User: The target is a six-bladed beta-propeller from Bacteroidota, possibly one domain of a larger protein.

Target sequence: MYKTTLDGKVLMTISCPMETGVYKKTEEFVPTEVAVADNGDFFIADGYGAQYVLHYNADGKLLSYFGGRGTETKNLDNAHGVCIDKRQGTTSLLVTDRTRNCFKRFDMNGNLKEIIQLPGACVCRPVIHKDHIYAAVLRSPSLDKAGSGFVTILDKDNKVVSNIGGTAPVYSNGVLAPMAQNEKILLNPHDVCVDDDENLYVAQWASGKVYPYKFTRV

Starting minibinder: MRRIRLSEDAEARVYYDEDGNPSSVDIFVGPDATDEEARDAVEKLYELVPFDGRVLIYLIRRRS

A model of the two together, with the target as the first chain:
Amino acid sequence: MYKTTLDGKVLMTISCPMETGVYKKTEEFVPTEVAVADNGDFFIADGYGAQYVLHYNADGKLLSYFGGRGTETKNLDNAHGVCIDKRQGTTSLLVTDRTRNCFKRFDMNGNLKEIIQLPGACVCRPVIHKDHIYAAVLRSPSLDKAGSGFVTILDKDNKVVSNIGGTAPVYSNGVLAPMAQNEKILLNPHDVCVDDDENLYVAQWASGKVYPYKFTRV
Amino acid sequence: MRRIRLSEDAEARVYYDEDGNPSSVDIFVGPDATDEEARDAVEKLYELVPFDGRVLIYLIRRRS
Repeated sequence: MYKTTLDGKVLMTISCPMETGVYKKTEEFVPTEVAVADNGDFFIADGYGAQYVLHYNADGKLLSYFGGRGTETKNLDNAHGVCIDKRQGTTSLLVTDRTRNCFKRFDMNGNLKEIIQLPGACVCRPVIHKDHIYAAVLRSPSLDKAGSGFVTILDKDNKVVSNIGGTAPVYSNGVLAPMAQNEKILLNPHDVCVDDDENLYVAQWASGKVYPYKFTRV
Repeated sequence: MRRIRLSEDAEARVYYDEDGNPSSVDIFVGPDATDEEARDAVEKLYELVPFDGRVLIYLIRRRS
């Protein structure tokens, strides 16, 4: 992974952190995303590799790591995305645990603080704009087929308020019922970008020559 | 969730919070809807469901 100038000059290279002892070989480090905190610290999600989130200072010194593949609550499986969340006045990290259909919130020290359950949704990276979380749902596992994706939107309290192309969110005694695609608007959405007017642009994976799908904010 | 027909080619899905107030809306229009038809659908929605300024409303163009 590289940090560059805007014209492509390499300023920093981050290689597999073998000094941690959690990687047996460099091929186990397959980073998918980086999130940068206001203090210049950055977090690398190893979403196709060993499933660690690696915490560096601004100078590229490894400070800590957390997550990793496993069966404990803090562990991750397909940790493809990470983002900084400042909505509650303190800085934390939301990490995608796609296989477990949730986002996991960690503090800056790598302590698990919250699990945002999204049953029935194999979510991709969370994107925060103002008070909302936006995420592509790559597929609906209950449908057992490709092309079963949608977009989920969570409010400031991390409640699902909209599933574009999916079933209405239903809470019973504070528990969200399983979600699924119910209209084939999207096939394999993999990412969502939010512009300054809050329009959504949805990129799709393995969907042929499909342009980004736009949802207009009214 | 409430489904509302806005025109032959336009439909809204209204989601409600636990207090029963509208919290978000998805407006679906057909693949060939013009900007004017989309605007008319939005206007029809506001006639049928009064909103305050905190409702999340997205316009979605269906694929064929």

Every structure and binding outcome here is predicted, and none is measured.

What do the binder mutations R13L and Y58D do?

Expert: Binder R13 forms a salt bridge with target E183. Y58 lies against target I153, I164, L200, F215, T216 and R217 and hydrogen-bonds to the E198 backbone. The design scores far below the start and has no reliable bound pose. Putting a charge in that largely hydrophobic site is probably costly, though R13L may contribute.

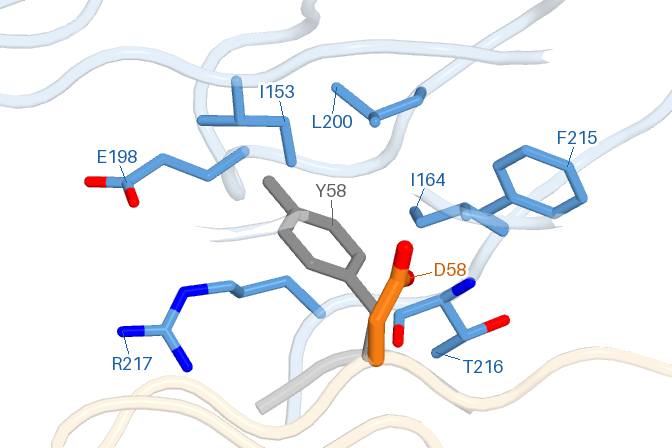
Y58D is overlaid on the earlier pose near target I164, L200 and F215, with the old side chain gray, the new one orange and target residues blue. Only one of the repeated predictions is pictured each time, with dashes for its possible hydrogen bonds; the description keeps to bonds found in a majority of the models.

User: What about R13A with L59P?

Expert: R13 pairs with target E183, while L59, in the binder's fourth strand, bonds backbone to backbone with target T216. The pair is computed to be strongly unfavorable, leaving the binder's placement uncertain. Proline lacks an amide hydrogen and likely disrupts strand pairing, but its effect is not isolated.

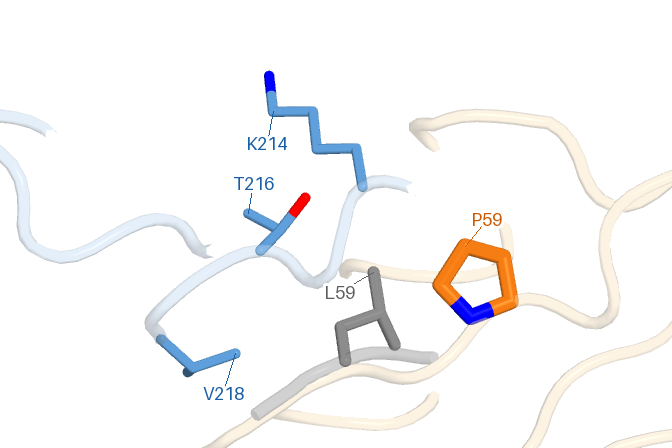
L59P is overlaid on the earlier pose beside target K214, T216 and V218.

User: How do Y58M and R63Y fare?

Expert: Y58 occupies the target's hydrophobic site, and R63, in the binder's tail, rests on target Y213. This design falls far below the start, with no dependable pose. Losing the ring and hydroxyl at 58 is a plausible cause, although either mutation could be responsible.

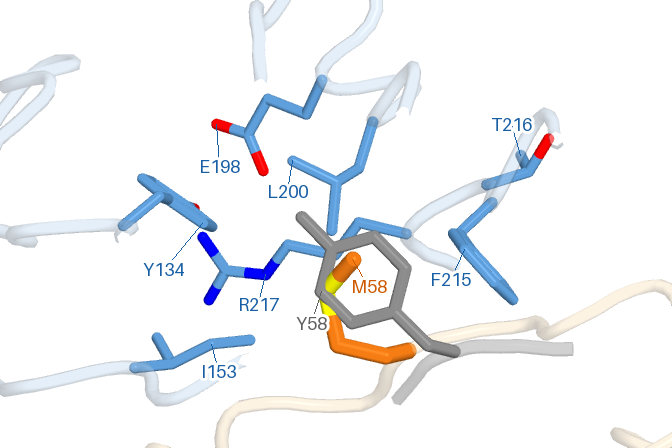
Y58M is shown with target Y134, I153, L200 and F215.

User: And Y58W alone?

Expert: The tyrosine combines hydrophobic packing with a hydrogen bond to target E198. Tryptophan scores below it, so the start remains the best design so far. W58 keeps the packing and reaches target Y134 and S162, but the E198 bond disappears, as does binder D26's bond to S162. The site seems to suit tyrosine's size and hydroxyl better than a larger ring.

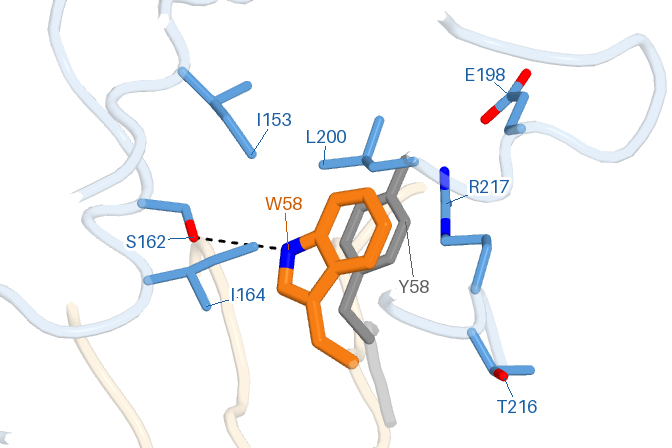
Y58W appears among target I153, S162, E198 and L200.

User: What happens with R13H and S24G?

Expert: R13, in the second strand, makes the salt bridge to target E183, and S24, in the third, hydrogen-bonds to the target's V161 backbone. The change is computed to be favorable, and both mutations carry forward. H13 rests against E183, while G24 has no consistent contact. Binder I60 gains packing with target Y213, and R63 bonds to the target's P212 backbone. Smaller side chains may let the binder settle differently, but neither mutation can take sole credit.

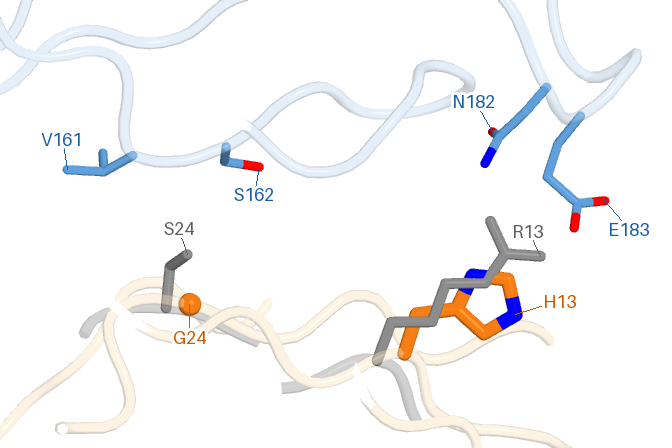
R13H and S24G are shown with target V161, S162, N182 and E183.

User: What does L59I do on that background?

Expert: L59 meets target T216 through its backbone. Isoleucine scores below the best design so far. It keeps that bond and adds contact with target V218, but binder R63 loses its bond to P212. Branching close to the backbone may shift the strand enough to disturb the tail.

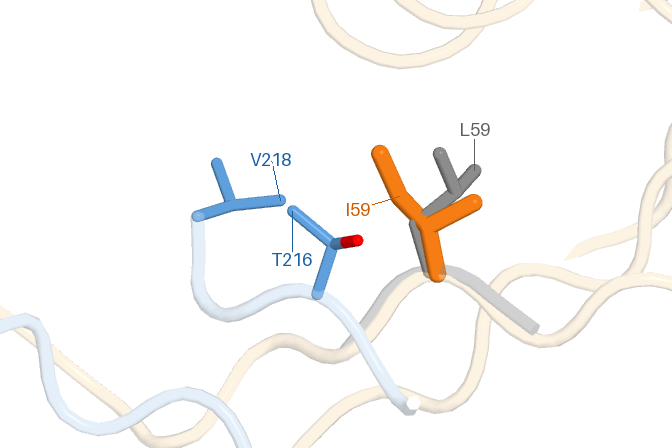
L59I sits beside target T216 and V218.

User: How about R61T?

Expert: R61, at the end of the fourth strand, uses its backbone to hydrogen-bond to target Y213. The mutation is computed to be highly unfavorable. T61 retains that bond, while binder R63 loses its bond to target P212. These contacts do not explain so large a drop.

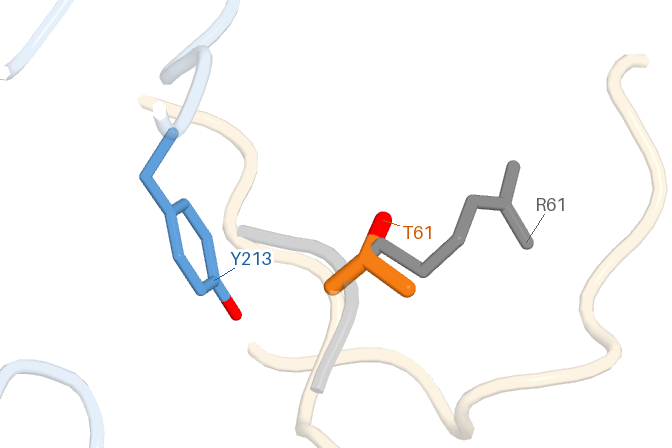
R61T is shown next to target Y213.

User: What about N21R and S23T?

Expert: Loop residue N21 has no lasting contact with the target, and S23, in the third strand, only grazes target V161. The pair scores above the best design so far and is kept. R21 still has no steady partner and T23 still just brushes V161, so the contacts leave the gain unexplained.

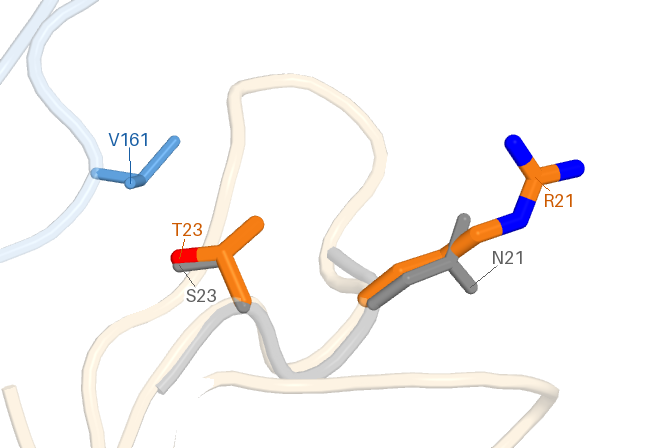
S23T and N21R are shown with target V161.

User: How do Y16W and E18D compare?

Expert: Y16, in the second strand, lightly touches target P169, and loop residue E18 leans on target Y171. Together the mutations are computed to be unfavorable. Neither new residue holds a steady contact. Aspartate may be too short to reach Y171, though the tryptophan could also matter.

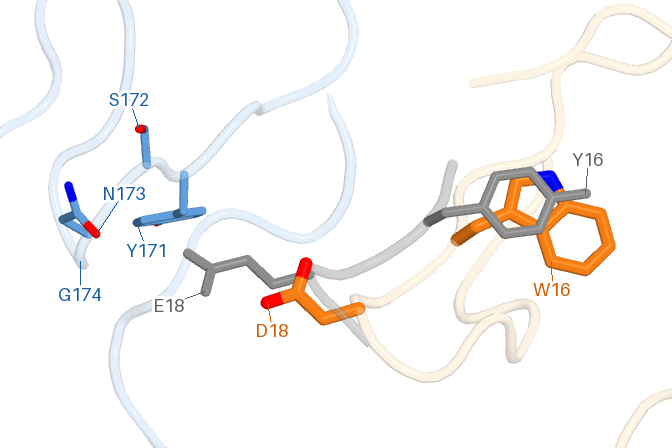
E18D and Y16W are shown with target Y171, S172, N173 and G174.

User: What does Y15Q do?

Expert: Y15, in the second strand, lies against target A168 and P169 and hydrogen-bonds to the N163 backbone. Glutamine scores above it, making this the best design so far. Q15 keeps the A168 contact and bonds to the backbones of both N163 and G166. Binder T23 and D26 gain bonds to the target backbone at V161 and G165, respectively, although Y58 loses contact with target I153. A slim amide that both donates and accepts hydrogen bonds probably suits this exposed backbone better than a ring.

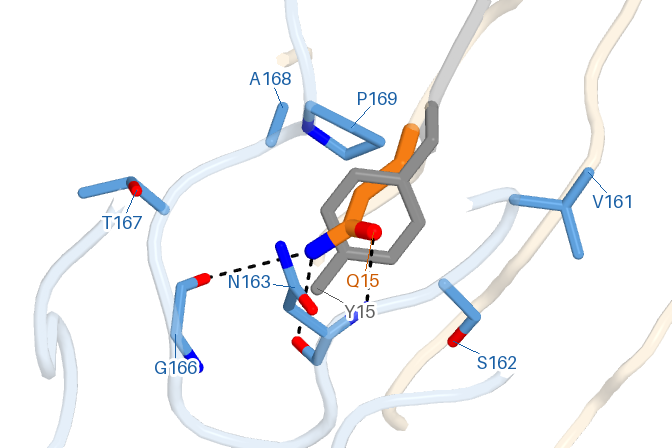
Y15Q is shown near target N163, G166, A168 and P169.

User: And D26N with D32R?

Expert: D26, in the third strand, touches target I164 and bonds to the G165 backbone, while loop residue D32 has no regular partner. The design scores about level with the best so far and is not adopted. N26 keeps I164 but bonds to N163 instead. Binder E18 gains bonds to target N173 and G174, while Q15 loses its bond to G166, so gains and losses may cancel.

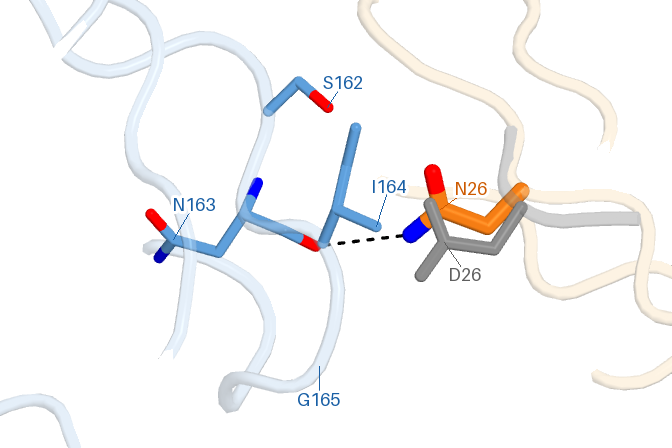
D26N appears beside target S162, N163, I164 and G165.

User: What comes of G24F and Y58F?

Expert: G24 skims target V161 and S162, and Y58 fills the hydrophobic site while bonding to target E198. The result scores far below the best design so far, and no convincing pose emerges. F24 may crowd the target strand, and F58 lacks the hydroxyl, but the two effects cannot be separated.

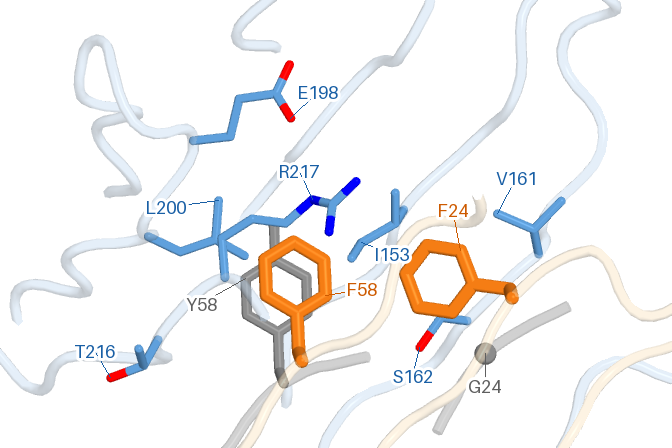
Y58F and G24F are shown with target V161, S162, E198 and L200.

User: What about E18P and D26L?

Expert: E18 is at the fringe of target K159 and Y171, and D26 contacts target I164 and G165. This combination is computed to be strongly unfavorable. P18 touches target V170 and L26 touches I164 and F215, but the G165 bond goes, along with binder T23's hold on V161. Added hydrophobic contact apparently fails to repay the lost hydrogen bonds, and proline may also distort the loop.

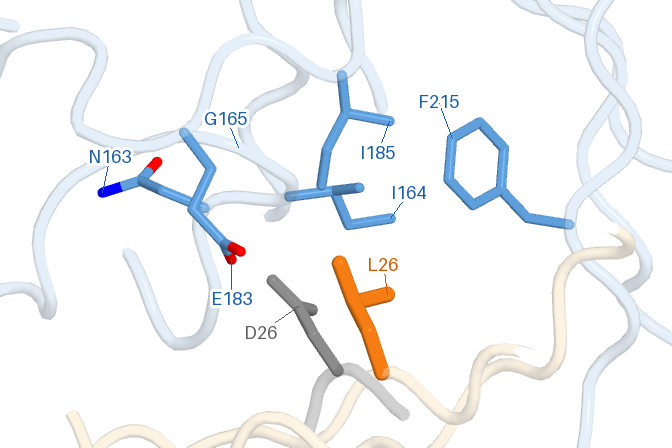
D26L is shown near target I164, G165, I185 and F215.

User: How does D26N do with R54K?

Expert: D26 bonds to target G165, and loop residue R54 sits near the like charge of target R217. The outcome is computed to be roughly neutral, so neither mutation is kept. K54 makes no steady contact, N26 again switches to target N163, and binder Q15 again loses G166. Any relief of repulsion may be small or offset by that rearrangement.

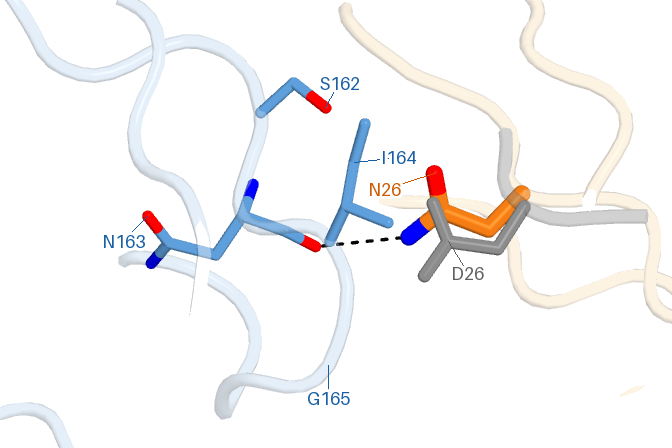
D26N is drawn with target S162 through G165.

User: And D40E?

Expert: D40 lies on the binder's helix without a persistent target contact. Glutamate scores about the same and is not carried forward. It finds no partner either, as seems reasonable for a conservative change outside the interface.

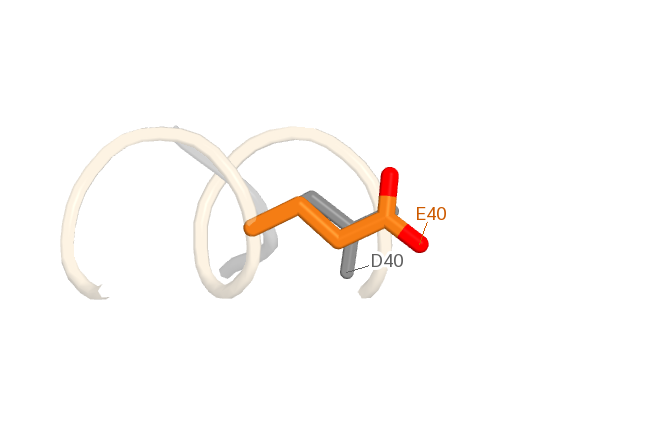
D40E is shown with no target residue close enough to draw.

User: What do F28Y and Y46F do?

Expert: F28, in the third strand, rests on target E183 and I185, while helix residue Y46 just reaches target V218. The pair scores far below the best design so far and cannot be placed reliably. A hydroxyl at 28 may fit poorly near I185, or removing one at 46 may unsettle the binder.

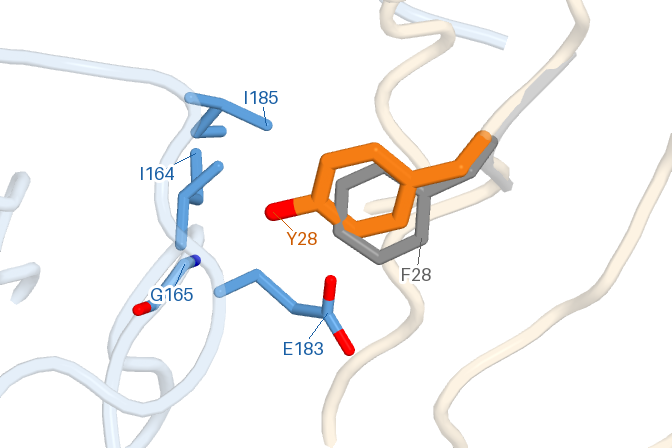
F28Y is overlaid on the earlier pose near target I164, G165, E183 and I185.

User: What about Q15Y with L59V?

Expert: Q15 bonds to target N163 and G166 and touches A168, and L59 pairs with target T216. The design is computed to be very unfavorable. Y15 keeps the N163 bond and contacts S162, A168 and P169 but misses G166, while V59 keeps its backbone bond. Binder D26, F28 and I60 lose their links to target G165, E183 and Y213, respectively. Both mutations probably contribute, since tyrosine at 15 and another beta-branched residue at 59 each score lower on their own.

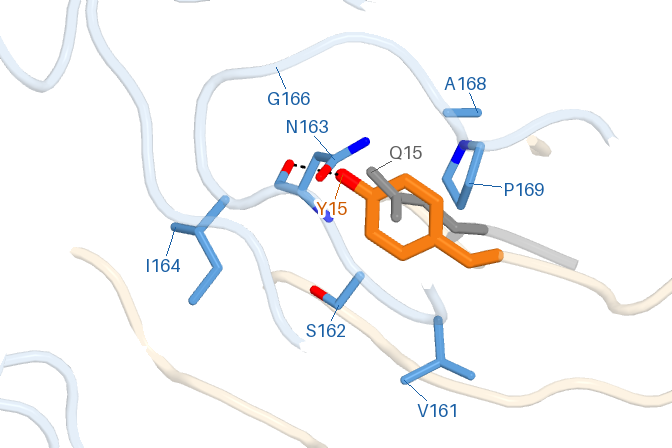
Q15Y is shown with target S162, N163, G166, A168 and P169.

User: Which design is best overall?

Expert: The one carrying R13H, Y15Q, N21R, S23T and S24G scores far above the start and has a confidently predicted interface.

Its sequence: MRRIRLSEDAEAHVQYDEDGRPTGVDIFVGPDATDEEARDAVEKLYELVPFDGRVLIYLIRRRS

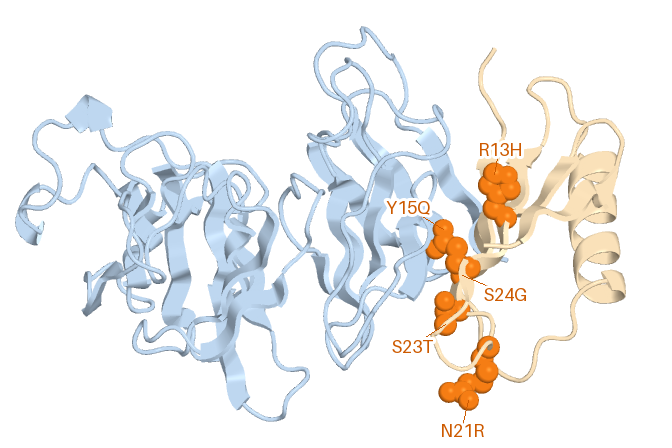
The whole complex shows the target in pale blue and the binder in pale orange, with side chains that differ from the start as orange spheres.

User: What does this target want from a binder?

Expert: The predictions favor a binder strand whose backbone at I57, L59 and R61 bonds to target V218, T216 and Y213. Along it, they favor tyrosine at 58, packing against target I164, L200 and F215 while bonding to E198. Hydrophobic L56 covers target I153, and I60 and F28 cover target I185.

Along the target backbone from V161 to G166, they favor compact polar groups: glutamine at binder position 15, threonine at 23, and aspartate or asparagine at 26. Histidine at 13 and glycine at 24 are favored as a pair, with H13 touching target E183 while binder R3 and R62 form salt bridges to it.

The predictions argue against tryptophan at 58, isoleucine at 59, threonine at 61 and tyrosine at 15. On the weaker evidence of paired mutations, they also discourage other replacements of Y58, proline or valine at 59, bulk at 24, leucine at 26 and tyrosine at 28. Preserving hydrogen bonds to the target backbone generally appears more valuable than adding hydrophobic contact.